Scientist: The starting design is a 63-residue minibinder: MKKKKKAKKALKSYLAKREIIEEYMAIAEEDGDEEVYEILYELLKETAGTIESLIKEIKKLSK

Its target is protein sirB1 from Pseudomonas, possibly just one domain: MIRQFGPTMQLRAEHMTRATPTSMLQRLSRNLRHLHQINDDFLAALKDADRIVELGQATSGDHLARASLYQLLECPQAERFDLERALLLSEDPLQRIELAERLSRLPANHSVH

Modelled complex:
């Protein structure tokens, strides 16, 4: 009679666990980004993606999500920046190969200087 | 017709956004996280303004 304490109990405990202020705001912002993406409001989704990065603990996945928004918005220089950040933060060898491939398909980065 | 349907879909989405923000505000208030609460309050104000604009748009399209 041990299945009563399983994943269901643990999931409820995690719901009640206090998050750090940054992690709470990032979780909210990820939810809101997703909400706006499914409604095709990519500019609103970008605002939430920006907040996630501004909070200072963005993951590789957070940068990848913002890069995908910039791709949809046809902003390849901003997309490249986020893909480079995502690659820097990635610890998954397969993901790193995929990110490098995606970067190679973007236009060259031409600065005025 | 199409504009009204699109506006109603957006309104439903922003009402859900407001509920999510309010849930996080309650957590921040309980925890005493004033800085987090202020950030959420500003986001709530922006969301409320968008909801009001959508309601006006839907009423205008219903005339």
């Amino acid at each position: 009679m041990i299945r009563q304490f399983g994943p269901t109990m643990q999931l409820r405990a995690e719901h009640m666990t206090r998050a750090t202020p940054t992690s709470m705001l990032q979780r909210l912002s990820r939810n809101l980004r997703h909400l706006h993406q499914i409604n095709d409001d990519f500019l609103a989704a970008l605002k939430d993606a920006d907040r996630i990065v501004e909070l200072g603990q963005a993951t590789s996945g957070d940068h990848l999500a913002r890069a995908s928004l910039y791709q949809l918005l046809e902003c390849p220089q901003a997309e490249r920046f986020d893909l480079e950040r995502a690659l820097l933060l990635s610890e998954d060898p397969l993901q790193r190969i995929e990110l490098a491939e995606r970067l190679s398909r973007l236009p060259a980065n031409h600065s005025v200087h | 017709m199409k504009k009204k349907k699109k506006a109603k879909k957006a309104l439903k989405s922003y009402l859900a956004k407001r509920e999510i923000i309010e849930e996080y505000m309650a957590i921040a208030e309980e925890d005493g996280d004033e800085e987090v609460y202020e950030i959420l309050y500003e986001l709530l104000k922006e969301t409320a303004g968008t909801i009001e604009s959508l309601i006006k748009e839907i009423k205008k399209l219903s005339k």

How does the binder sit?

Colleague: Two helices lie against a mostly helical patch. From binder helix 1, S13 hydrogen-bonds to target N39, Y14 and K17 meet H36, K17 and I20 touch L32, Y24 and I27 rest against M24, and D31 pairs with R18. From helix 2, V36, I39 and L40 gather around target L25. All structures and outcomes here are computed, with no experiment behind them.

Scientist: Each trial alters the template, our best design so far. What about L to A at position 43?

Colleague: Computed binding goes down. This helix 2 leucine only grazes target L28, L32 and R51, yet alanine leaves no reliable docking. The longer side chain may fill space at the interface or brace the binder.

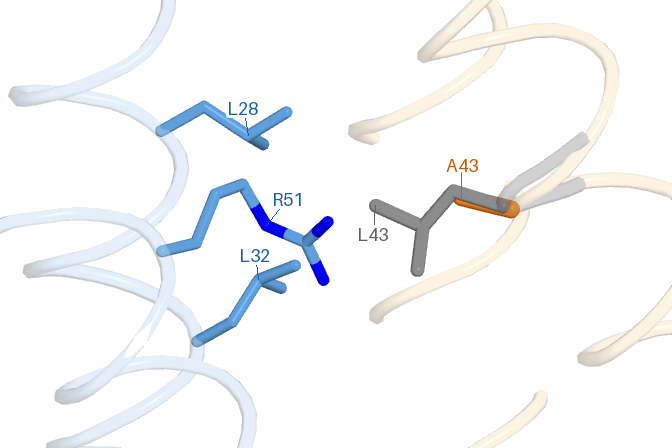
L to A at binder position 43 near target L28, L32 and R51, with the old side chain gray, the new one orange and target residues blue. Each close-up shows one of several predicted models, with close polar atoms joined by dashes; the text counts only contacts that most of the models share.

Scientist: And V to W at position 36, on the same helix?

Colleague: Predicted affinity decreases. Valine fits against target P21 and L25, while the tryptophan variant has no dependable placement. Its double ring is probably too bulky.

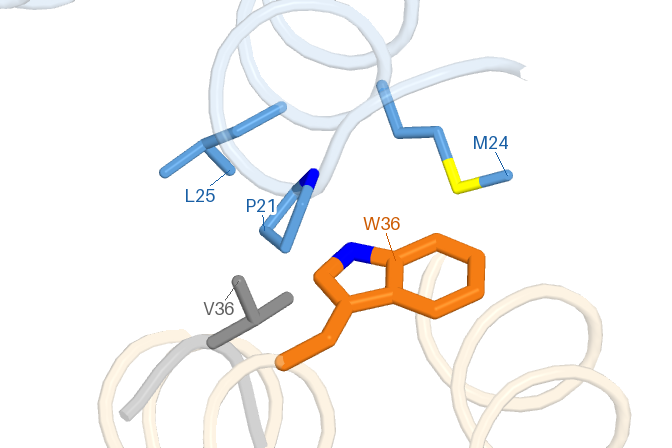
V to W at binder position 36, with target P21, M24 and L25.

Scientist: What does Y to H at position 24 do?

Colleague: It scores below the template. Tyrosine lies against target M24 and L28; with histidine, the binding arrangement is uncertain. A smaller, more polar ring likely covers these hydrophobic residues poorly.

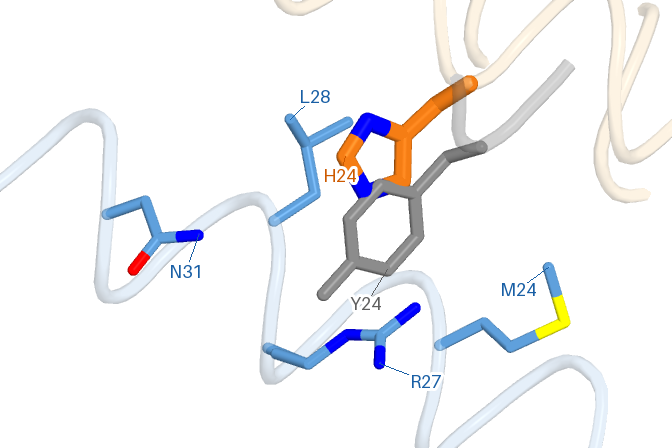
Y to H at binder position 24, with target M24, R27, L28 and N31.

Scientist: How does Y to R at position 14 fare?

Colleague: Computed binding holds about level. The residue trades contact with target H36 for a salt bridge to loop residue D41, and binder I20 picks up target N31. The gains seem to balance the loss.

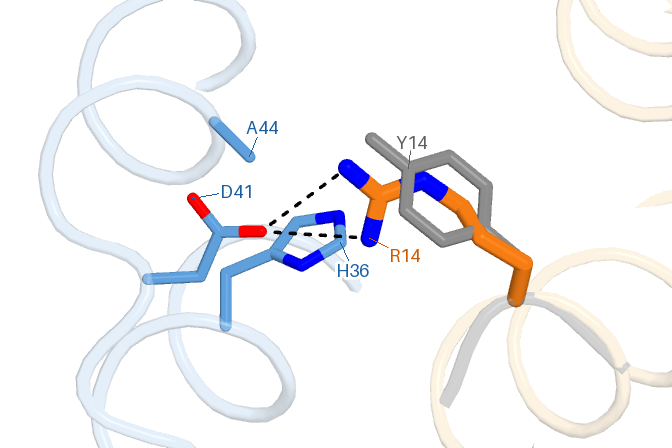
Y to R at binder position 14, with target H36, D41 and A44.

Scientist: And K to R at position 9, early in helix 1?

Colleague: Predicted affinity is essentially unchanged. Lysine brushes target N39, and arginine brushes both I38 and N39. The charge is preserved and the contacts stay faint.

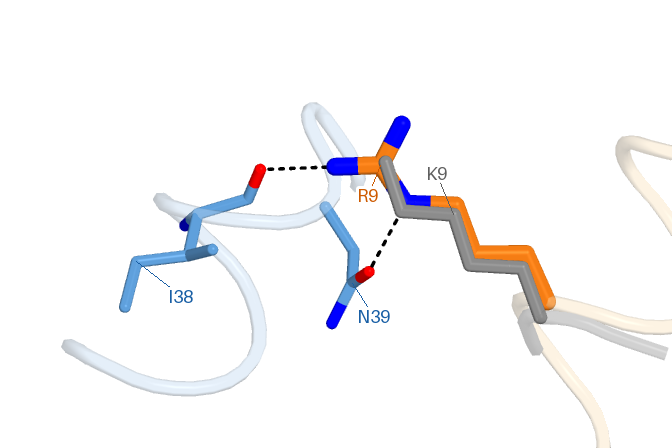
K to R at binder position 9, with target I38 and N39.

Scientist: What about Y to F at position 24?

Colleague: It scores alongside the template. Phenylalanine keeps target M24 and L28 and adds R27. In this template, the large hydrophobic ring appears to matter more than the hydroxyl.

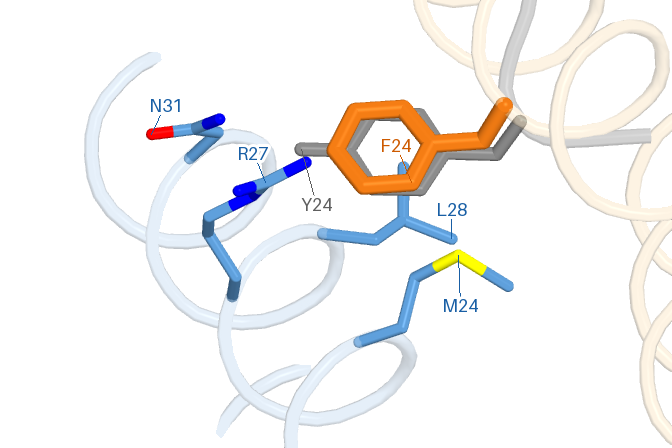
Y to F at binder position 24, with target M24, R27, L28 and N31.

Scientist: Suppose we take Y to L at position 14.

Colleague: That is predicted to destabilize the complex. No convincing docking replaces the one with tyrosine against target H36. Leucine offers neither an aromatic ring nor arginine's charge, so it may have no good partner here.

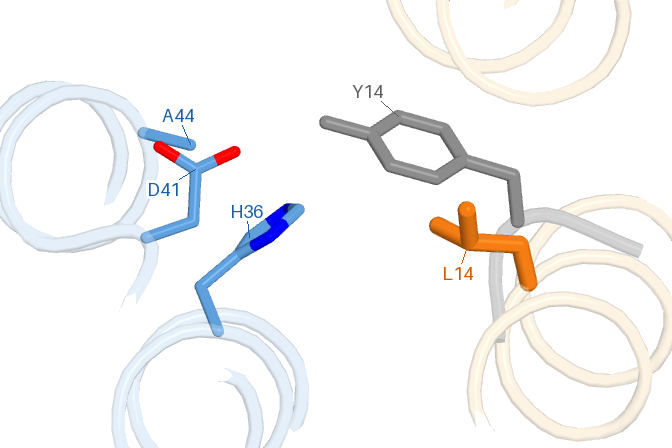
Y to L at binder position 14, with target H36, D41 and A44.

Scientist: And D to I at position 31, toward the end of helix 1?

Colleague: Computed binding goes down. Isoleucine cannot form aspartate's salt bridge with target R18, and the binder's placement becomes unclear. Either the lost charge or the added branching could be responsible.

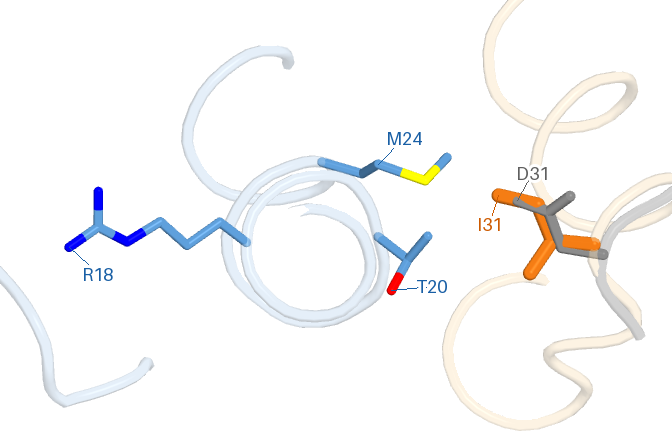
D to I at binder position 31, with target R18, T20 and M24.

Scientist: What happens with I to G at position 39?

Colleague: Predicted affinity decreases. Isoleucine helps cover target L25, and with glycine no trustworthy arrangement emerges. Glycine removes that hydrophobic surface and may also loosen helix 2.

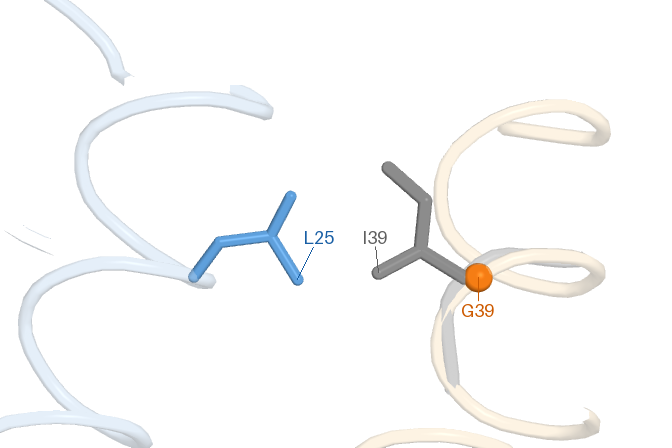
I to G at binder position 39, with target L25.

Scientist: And L to P at position 43?

Colleague: The substitution scores below the template. Leucine's light contacts with target L28, L32 and R51 give way to an uncertain docking. Proline is short, like alanine, and also tends to disrupt helices.

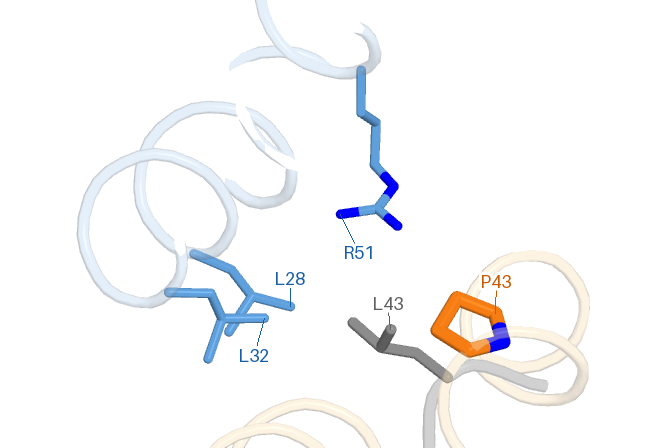
L to P at binder position 43, with target L28, L32 and R51.

Scientist: How about D to G at position 31?

Colleague: Computed binding stays about the same. Glycine keeps no lasting contact with the target, so the bridge to R18 looks dispensable. Isoleucine's problem was therefore more likely its bulk or backbone preferences near the helix end.

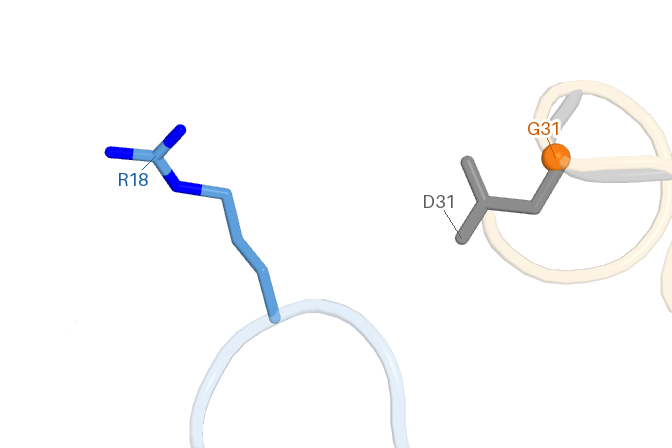
D to G at binder position 31, with target R18.

Scientist: What does L to I at position 40 do?

Colleague: Predicted affinity increases sharply, and this becomes the template. Leucine touches target L25, whereas isoleucine reaches both L25 and L28. Binder I21 also gains contact with target L32. The two side chains are the same size, so branching nearer the backbone probably seats the helices better against this row of leucines.

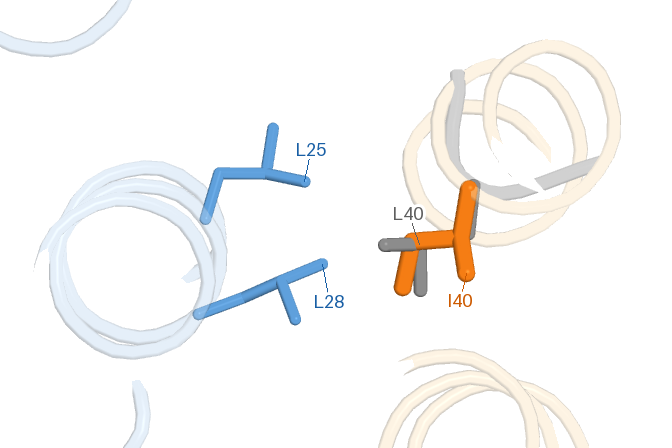
L to I at binder position 40, with target L25 and L28.

Scientist: With I40 in place, what about L to M at position 43?

Colleague: It scores level with the template, so leucine stays. Leucine now rests against target R51, and methionine keeps that contact while adding L28. Either long hydrophobic side chain seems adequate.

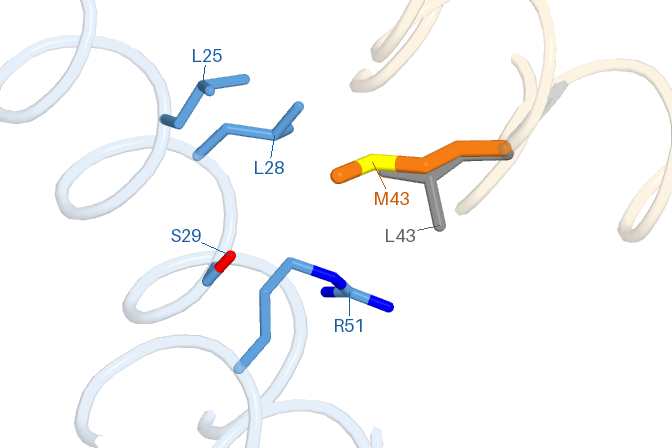
L to M at binder position 43, with target L25, L28, S29 and R51.

Scientist: And I to V at position 21, in helix 1?

Colleague: Computed binding goes down. Valine still touches target L32, and binder I20 gains target N31, but the template's hydrogen bond from binder Y24 to N31 disappears. Losing one methyl group may subtly change how the helix settles.

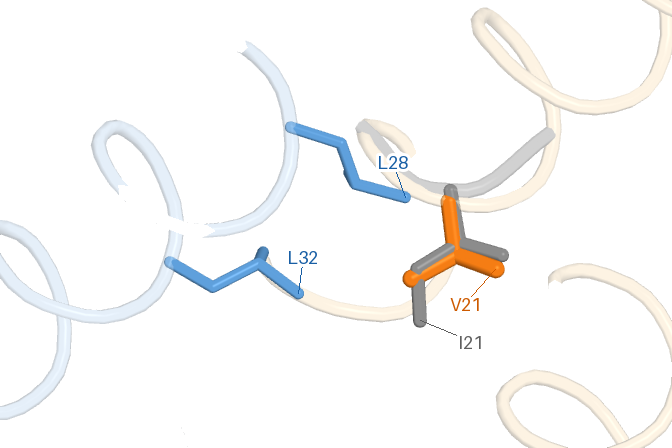
I to V at binder position 21, with target L28 and L32.

Scientist: What about D to L at position 33, in the loop between the helices?

Colleague: Predicted affinity decreases steeply. Aspartate has no persistent target contact, yet leucine leaves the docking unresolved. The contacts don't explain this; perhaps aspartate supports the turn that aligns the helices.

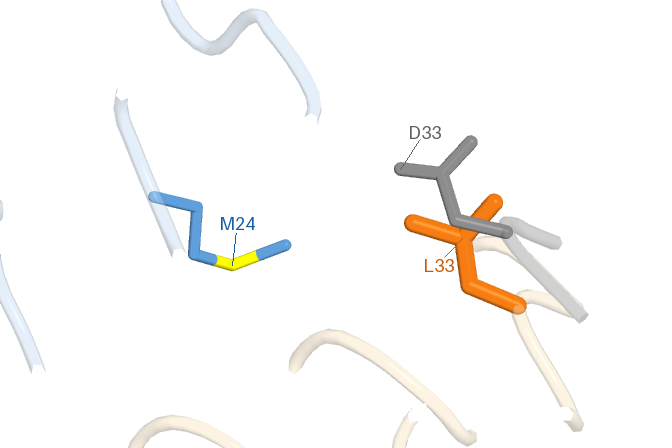
D to L at binder position 33, with target M24.

Scientist: And K to D at position 9?

Colleague: It is predicted to destabilize the complex severely. The faint contact with target N39 vanishes, the binder shifts, and its A16 loses target L35. Since arginine was tolerated, a negative charge may be unwelcome toward target D40 and D41.

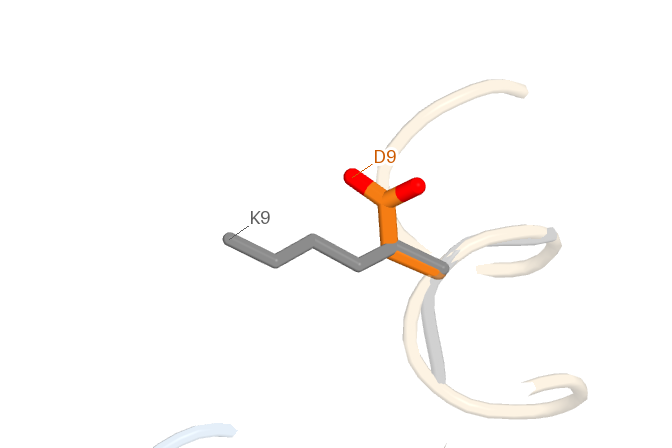
K to D at binder position 9, with no target residue close enough to be drawn.

Scientist: How does Y to V at position 24 come out?

Colleague: It scores below the template. Tyrosine touches target M24, R27 and L28 and hydrogen-bonds to N31; valine keeps only M24. The binder moves, and its K6, S13 and Y14 gain interactions with target D40, L35 and H36, respectively. But binder A16, I20 and I40 lose target L35, L32 and L28, and the gains apparently cannot replace that hydrophobic packing.

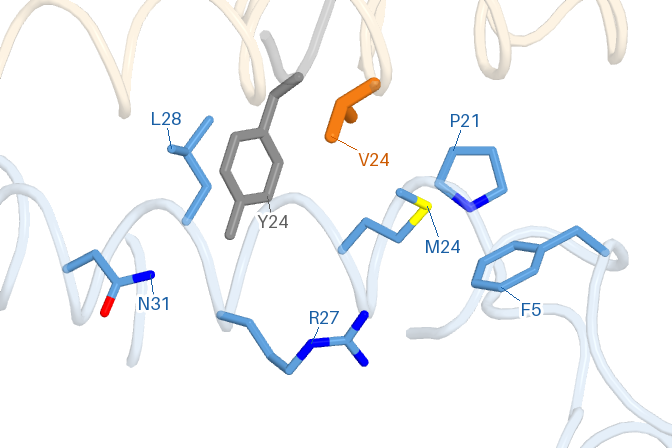
Y to V at binder position 24, with target M24, R27, L28 and N31 among the residues drawn.

Scientist: And V to M at position 36?

Colleague: Computed binding goes down sharply. Valine now nestles among target P21, M24 and L25, while methionine yields no credible placement. As with tryptophan, the space seems too tight.

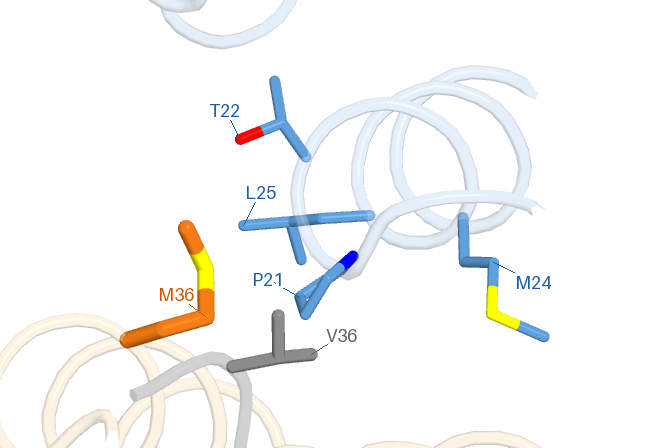
V to M at binder position 36, with target P21, T22, M24 and L25.

Scientist: What about K to R at position 17?

Colleague: This scores far above the template and replaces it. Arginine keeps lysine's contact with target L32 and hydrogen bond to H36, gives up packing against L35 and H36, and forms a salt bridge with D48. Its broad, charged tip plausibly gains more from that bridge than it pays for approaching positively charged target R51.

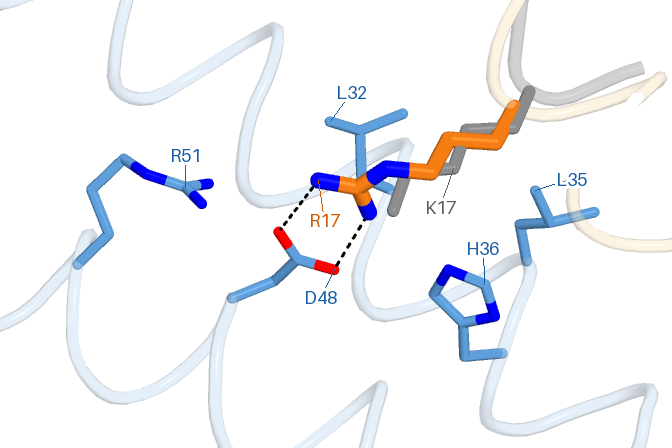
K to R at binder position 17, with target L32, L35, H36, D48 and R51.

Scientist: Which design comes out best overall?

Colleague: The one carrying I40 and R17, with a confidently modelled interface and predicted binding far above the start: MKKKKKAKKALKSYLARREIIEEYMAIAEEDGDEEVYEIIYELLKETAGTIESLIKEIKKLSK

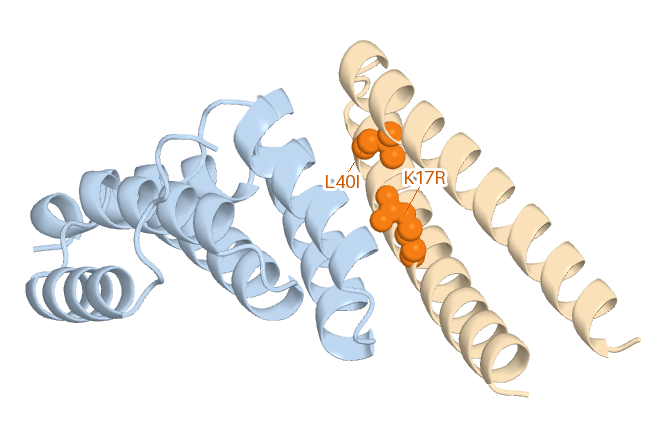
The final complex, with the target pale blue, the binder pale orange and the side chains that differ from the start as orange spheres.

Scientist: So what does this target want from a binder?

Colleague: The predictions favor closely fitted hydrophobic side chains along target M24, L25, L28 and L32. On the binder, that means a large aromatic ring at 24, compact valine at 36, isoleucine at 21, 39 and 40, and leucine or methionine at 43.

At the polar end, they favor arginine at binder position 17, reaching target H36 and D48, and tyrosine or arginine at 14. Position 9 suits a positive charge; in the final model its lysine pairs with target D40 and joins binder S13 at target N39.

They disfavor extra bulk at 36, smaller side chains at 21, 24, 39 and 43, aspartate at 9, leucine at 14, and branched hydrophobic residues at 31 or 33, around the binder's turn.